Shaping a minibinder against CbiX

The target was the bacterial cobalamin biosynthesis protein CbiX.

Target sequence: MVWLSRAFLDNEIRQESSMQAILLAAHGSRRAASNDEVRALTTHIAELLGESVPLVDAAFLELAKPSIAEGLESLIQRGATEIQIFPYFLAAGRHVVQDIPAEMAPIIAKYPQVTLRVATHLGANAALPQLIASALQSAP

Starting binder: QEEKLSPEEIRRLWDRALYNLNFLLEFYKAKTKEAKSPEEFEAILKEFREKFKAIVEFMYKLLQQQ

Predicted complex (target, then binder):
């Protein structure tokens, strides 16, 4: 039996450390302003979550950077050990079922010490009907 | 110089590796159902083998910590 240091195990392995991160996965748009709205949303989410989830980033399937795989790699390089991918889609179509998992597979193989989970997409979130109802009932 | 991982750390990393293997299995199981030719099927299996092997090699490194 051989004793191995943490540095001797791949560079990303850490003792008892757990750092949670969120990647908001959006479609992407040729309109830069649309992509910037998604990025601004992640800034707000990070402020709401505070130190319990120190990293919240946006990533895009098409037409904008980073790609989902690039965004995952960036979070891992910054120390994330558990990443929740939040599909920013109103419907569970090809993107939720096929495209996001396809981007995840190479990352899982490269970083087996990290857990990637896919959250319920926005459109199926149980809080969405209440959110919409509340917004329609709010006075300015 | 070298630090030994605690048994709890090894167990957590092992559980993460098992979770990741299950993800790969389900993903490649679905992907093989979409293969339209023997050549496409073989390419998918090659990808699966390479990714599965990477995780298993990590698991062997964890066993060497004991």

Every structure here was computed, and every statement about binding came from a prediction rather than a measurement.

The first mutant gave the binder lysine in place of Glu8 and tyrosine in place of Glu34. Judged against the starting design, it made essentially no difference to predicted binding. Position 8 had no lasting contact either way, and the tyrosine only grazed the target's Gln98, where glutamate had made a hydrogen bond. That bond seemed dispensable, and the starting sequence remained the working design.

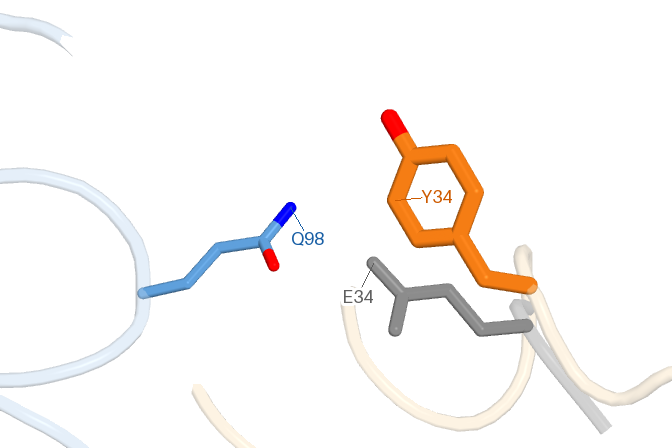
Tyrosine in place of Glu34 near the target's Gln98, with the old side chain gray, the new one orange and target residues blue. Throughout, dashed lines are the polar contacts of just the one model drawn; the text follows the consensus of the predictions, so the two can differ.

Next came histidine in place of Glu2 and arginine in place of Phe27. Predicted affinity fell sharply, and no reliable complex emerged. Glu2, in the binder's opening loop, had touched the target's Ser5, while Phe27, in its first helix, had covered Pro101, Ala102 and Ala105 on a target helix. Those small nonpolar residues offer a charge little, which may explain the loss.

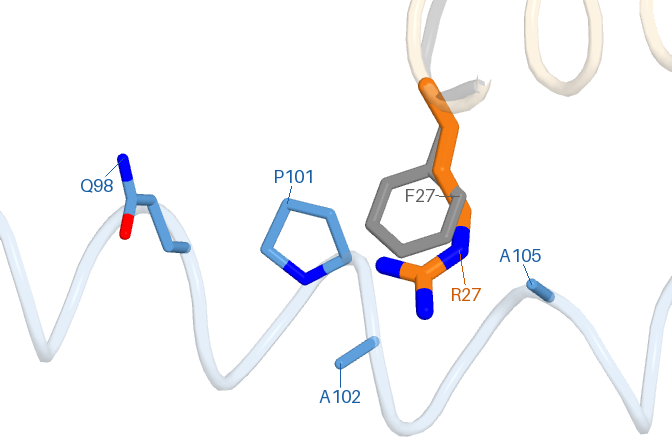
Arginine in place of Phe27, with the target's Gln98, Pro101, Ala102 and Ala105.

Then we had tyrosine in place of Arg16, glutamate in place of Tyr19 and valine in place of Phe27. Next to the working design, this mutant was predicted to bind far worse, with no trustworthy placement. Arg16 had formed a salt bridge with the target's Glu82 and a hydrogen bond to its Gln113 backbone, and Tyr19 had rested on the target strand at Thr115 and Arg117. With the Phe27 ring gone too, the blame could not be divided.

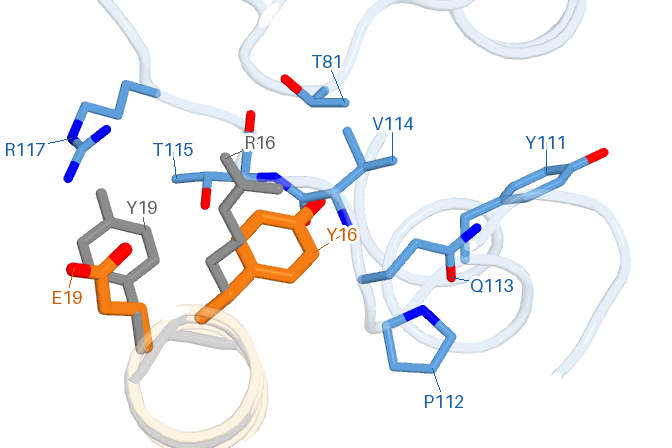
Tyrosine in place of Arg16 and glutamate in place of Tyr19, overlaid on the earlier pose near the target's Gln113, Thr115 and Arg117.

The fourth mutant carried threonine in place of Glu9, methionine in place of Phe23, and valine in place of both Gln64 and Gln65. These edits diminished predicted binding. Threonine traded a salt bridge with the target's Arg6 for a hydrogen bond to its Glu16, and neither valine held the target. Methionine kept the target's Met104 and Ile108 and reached Leu116 but lost Pro101, perhaps because a flexible chain covers that patch less well than a ring.

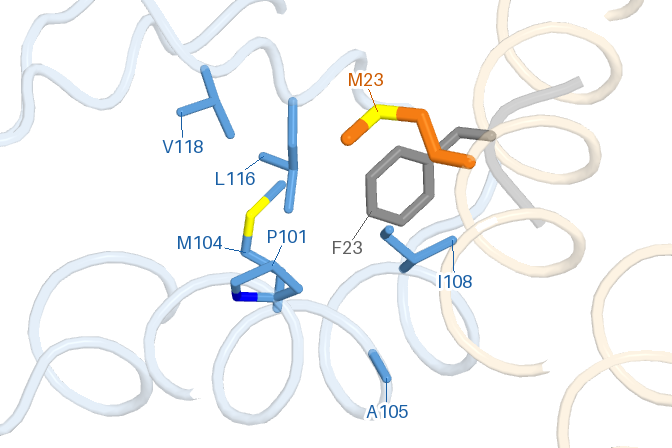
Methionine in place of Phe23, among the target's Pro101, Met104, Ile108 and Leu116.

With leucine in place of Phe27 and alanine in place of Lys51, expected affinity was reduced, and the pose was uncertain. Lys51, in the binder's second helix, had lain along the target's Ala105, Pro106 and Ala109. Both edits shrank side chains over the same target helix, plausibly leaving it poorly covered.

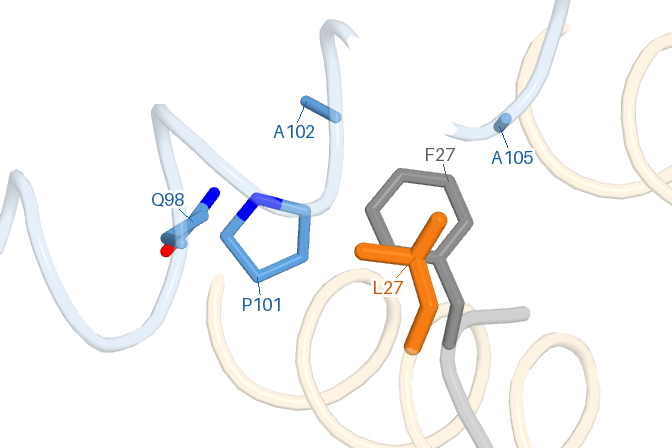
Leucine in place of Phe27, facing the target's Pro101, Ala102 and Ala105.

The next mutant had arginine in place of Glu8 and tyrosine in place of Lys51. It was predicted to bind better than the working design, and took over that role. The binder shifted, Arg8 met the target's Ile13, and the binder's Ala54 settled against the target's Ala109. Tyr51 covered the same residues as lysine had, and a broad ring may suit that nonpolar surface better, though the edits were not tested separately.

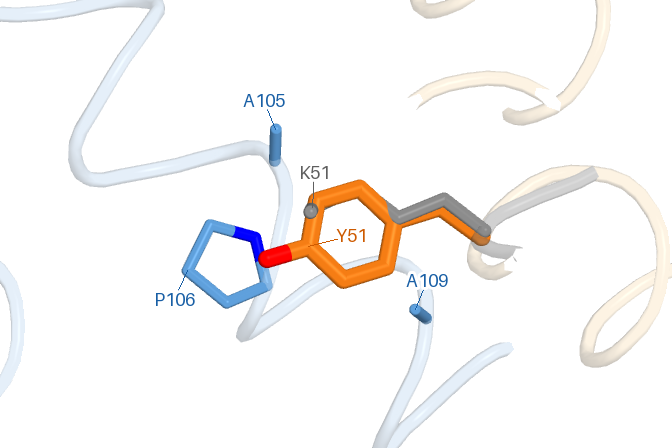
Tyrosine in place of Lys51 over the target's Ala105, Pro106 and Ala109, with the old binder overlaid on the new pose.

Lysine in place of Asn20, with methionine in place of Phe58, greatly diminished predicted binding, leaving no dependable pose. Asn20 had touched the target's Ile108 and hydrogen-bonded to the backbone of Pro112 and Val114, while Phe58 had leaned on that same target loop at Pro112 and Gln113. A long, charged lysine would probably struggle to reproduce the short amide's fit.

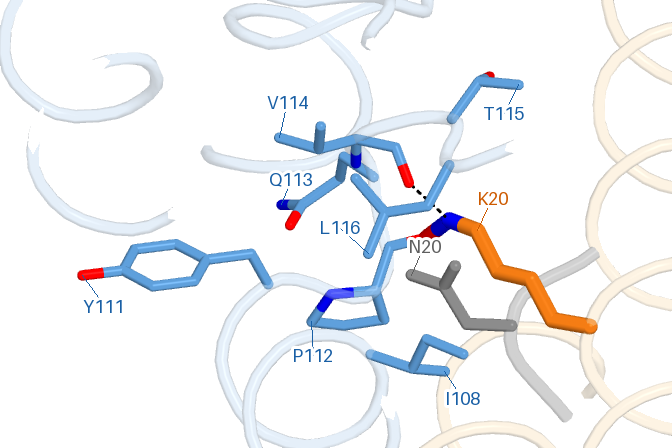
Lysine in place of Asn20, beside the target's Ile108, Pro112 and Val114.

We then had histidine in place of Tyr19, aspartate in place of Asn20 and asparagine in place of Glu34. Computed affinity dropped. Histidine left the target strand, and Asn34 only brushed the target's Gln98. Asp20 still touched the target's Ile108 but lost the backbone hydrogen bonds, as one would expect of a carboxylate, which cannot donate to carbonyl oxygens.

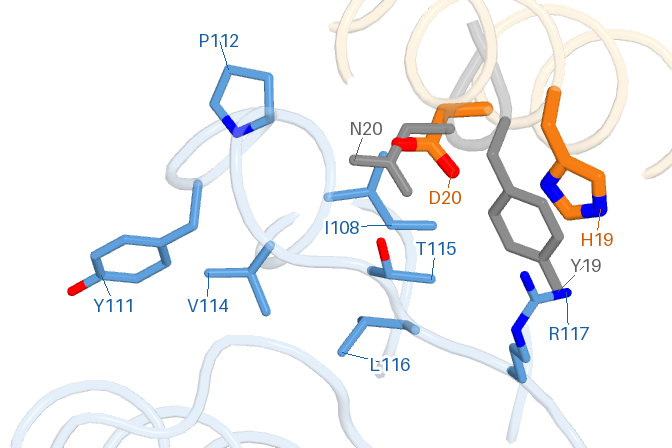
Aspartate in place of Asn20 and histidine in place of Tyr19, near the target's Pro112, Val114, Thr115 and Arg117.

The ninth mutant had serine in place of Tyr19 and, again, asparagine in place of Glu34. It was predicted to bind about as well as the working design, which stayed. Neither new residue held the target, so both old contacts appeared expendable here. That pointed to Asp20 as the likelier problem in the previous mutant.

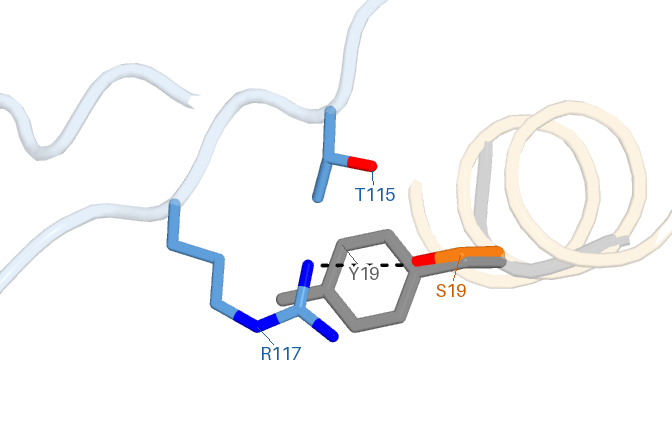
Serine in place of Tyr19 near the target's Thr115 and Arg117, with the old binder overlaid on the new pose.

Methionine in place of Ala17 came with aspartate in place of both Asn20 and Glu34. Judged against the working design, this mutant lost a great deal of predicted binding and could not be placed reliably. Asn20's hydrogen bond donor was gone again. Ala17 had just skimmed the target's Pro112, so methionine may also have crowded that loop.

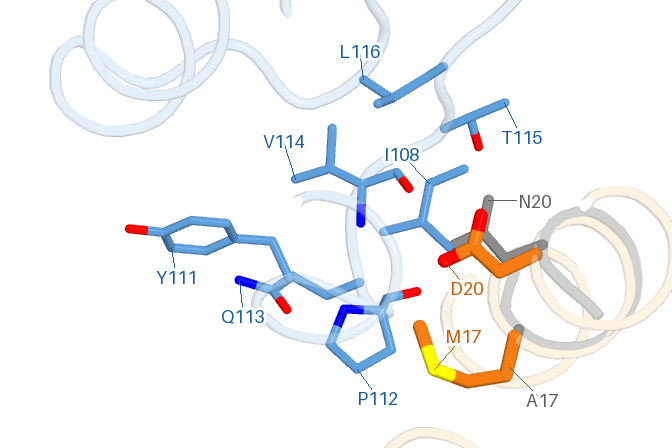
Aspartate in place of Asn20 and methionine in place of Ala17, overlaid on the earlier pose along the target's Pro112 and Val114.

After isoleucine in place of Arg12 and tryptophan in place of Leu13, predicted affinity improved, and this became the working design. The binder's Ile12 met the target's Ile13, a natural hydrophobic pairing, and Trp13 lay against the target's Gln113 as leucine had. As the binder shifted, its Ala17 gained a backbone hydrogen bond with the target's Pro112, and its Tyr19 bonded to Arg117. These gains apparently outweighed losing Arg16's salt bridge with the target's Glu82.

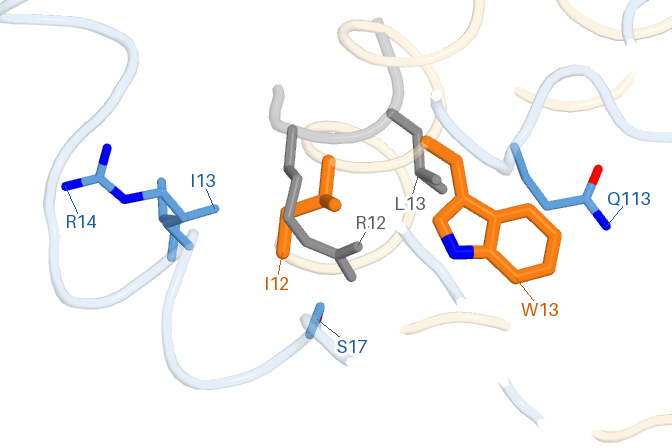
Isoleucine in place of Arg12 and tryptophan in place of Leu13, with the target's Ile13 and Gln113.

With glutamine in place of Trp13 and isoleucine in place of Tyr51, the next mutant was predicted to bind worse. Gln13 still touched the target's Gln113, but Ile51 kept only Ala105 and Ala109, missing the target's Pro106. The surface offered by one or both rings had probably mattered.

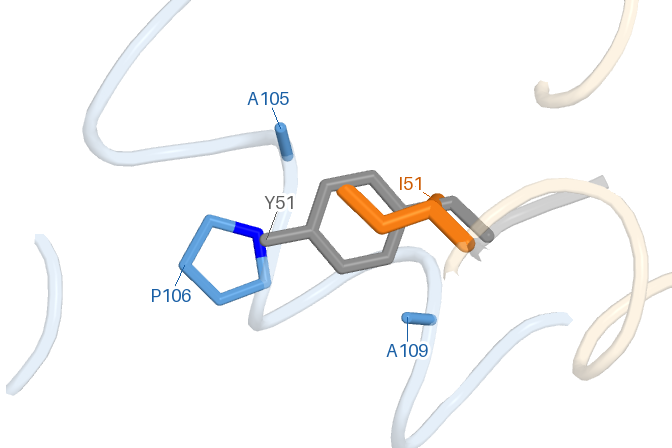
Isoleucine in place of Tyr51, over the target's Ala105, Pro106 and Ala109.

Then came glycine in place of Ala17, lysine in place of Tyr19, tyrosine in place of Phe23 and asparagine in place of Ile55. Together they sharply diminished predicted binding, and no convincing pose remained. Glycine can loosen a helix, and lysine would have faced the target's positive Arg117. The other edits put polar groups where Phe23 had met the target's Pro101, Met104 and Ile108, and where Ile55 had met Pro112. Any of these could have hurt.

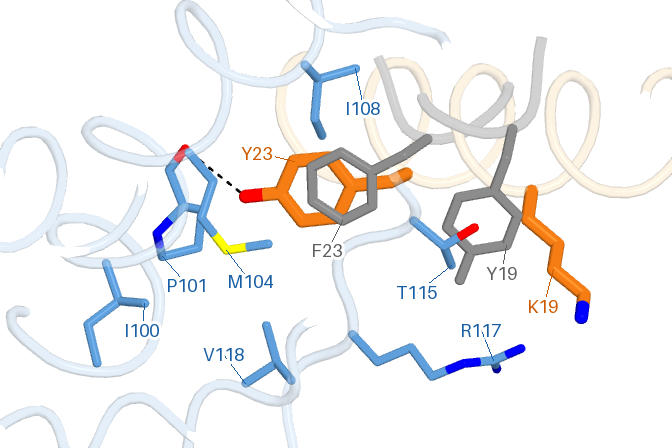
Tyrosine in place of Phe23 and lysine in place of Tyr19, near the target's Pro101, Met104, Ile108 and Arg117.

The following mutant had serine in place of Leu18, alanine in place of Glu42 and valine in place of Ile55. Expected affinity rose, making it the working design. Positions 18 and 42 had no regular contact with the target before or after. Val55 kept the target's Pro112 and added Ile108, so the smaller branched side chain may have nestled closer.

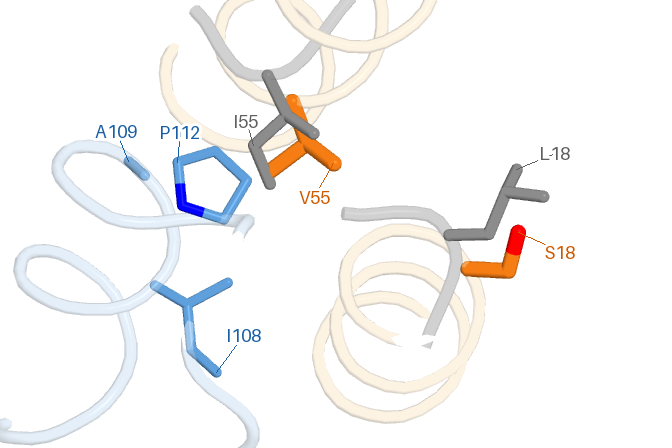
Valine in place of Ile55 and serine in place of Leu18, with the target's Ile108, Ala109 and Pro112.

With tryptophan in place of Arg16 and phenylalanine in place of Tyr51, the binder was predicted to bind far worse, without a credible pose. Arg16 had been hydrogen-bonding to the target backbone at Ser17 and Gln113 and touching Thr81. A rigid indole could hardly span those sites, making it a likelier cause than the missing hydroxyl at position 51.

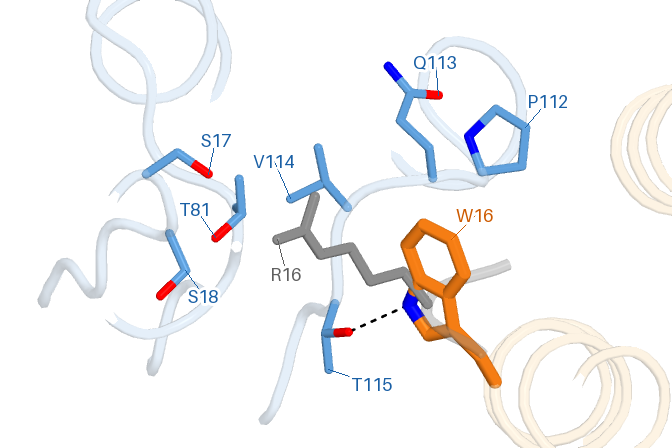
Tryptophan in place of Arg16, among the target's Ser17, Thr81 and Gln113.

Leucine in place of Arg8, serine in place of Tyr19 and tryptophan in place of Phe27 weakened predicted binding. Leu8 touched the target's Ile13 but gave up a salt bridge that arginine had by then formed with the target's Glu16. Trp27 kept the target's Pro101 and traded Ala102 for Ala105. Serine had been tolerated earlier, but now it also cost the hydrogen bond to the target's Arg117.

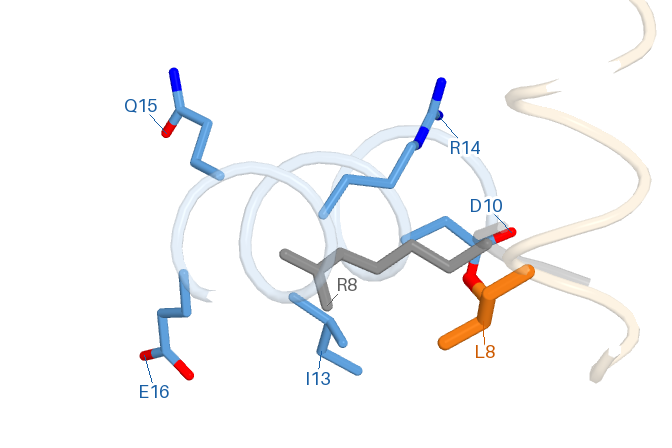
Leucine in place of Arg8, near the target's Asp10, Ile13 and Glu16.

Next were proline in place of Glu3, valine in place of Leu25, leucine in place of Phe41 and lysine in place of Tyr60. Predicted affinity improved, and the edits entered the working design. None of these positions had a lasting contact with the target before or after, so the contacts did not explain the gain.

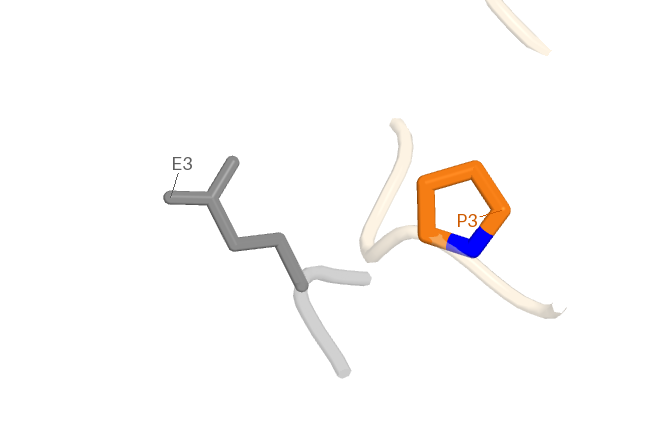
Proline in place of Glu3, with the old binder overlaid on the new pose and no target residue close enough to draw.

Another mutant combined histidine in place of Arg8, tyrosine in place of Phe23, phenylalanine in place of Leu24 and tryptophan in place of Phe58. Next to the working design, it was predicted to bind far worse. His8 made no lasting contact, and Tyr23 swapped the target's Ile108 for Val118, while Phe24 and Trp58 kept their predecessors' partners. Elsewhere, the binder's Arg16 lost its hydrogen bond to the target's Gln113, and Ala54 left the target's Ala109. The added bulk may have pushed the binder out of its close fit.

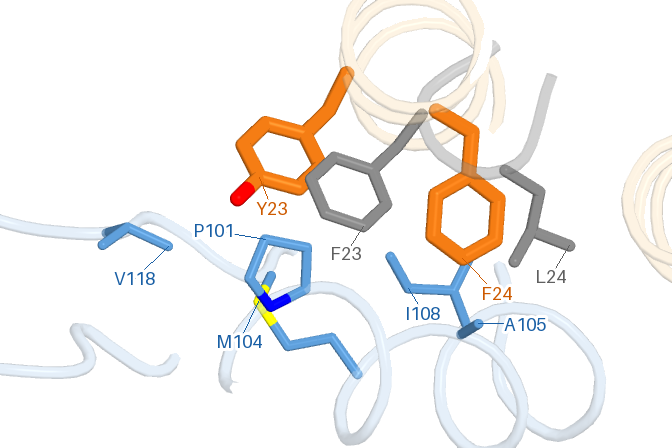
Tyrosine in place of Phe23 and phenylalanine in place of Leu24, against the target's Pro101, Met104, Ala105, Ile108 and Val118.

The best design was therefore the seventeenth mutant, which also inherited the edits of the sixth, eleventh and fourteenth. Its interface was modelled with confidence, and it was predicted to bind far better than the start.

Final binder: QEPKLSPREIRIWWDRASYNLNFLVEFYKAKTKEAKSPEELAAILKEFREYFKAVVEFMKKLLQQQ

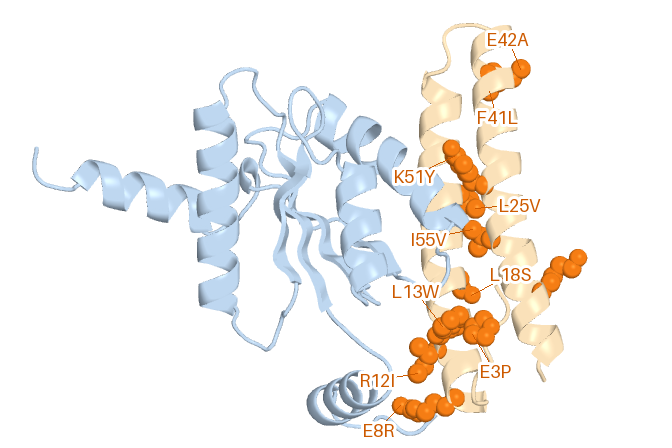
The whole final complex, with the target pale blue, the binder pale orange and side chains that differ from the start as orange spheres.

So what did this target want? Edits always came in groups, so the lessons for single positions were inferences. The predictions favored nonpolar cover for the target helix from Pro101 to Ala109: phenylalanine at binder positions 23 and 27, leucine at 24, tyrosine at 51, and compact alanine and valine at 54 and 55. Against the target loop at Pro112 and Gln113, they favored the binder's Trp13, Phe58 and a small Ala17. Above all, they favored hydrogen bond donors to the target backbone, a long arginine at 16 and a short, neutral asparagine at 20. The binder's Tyr19 and Glu34 added contacts but looked more negotiable.

The predictions disfavored mutants with an aromatic ring at 16, a charge at 20, any tested replacement for Phe23 or Phe27, polar groups at 23 or 55, or several enlarged side chains at once in the already snug center.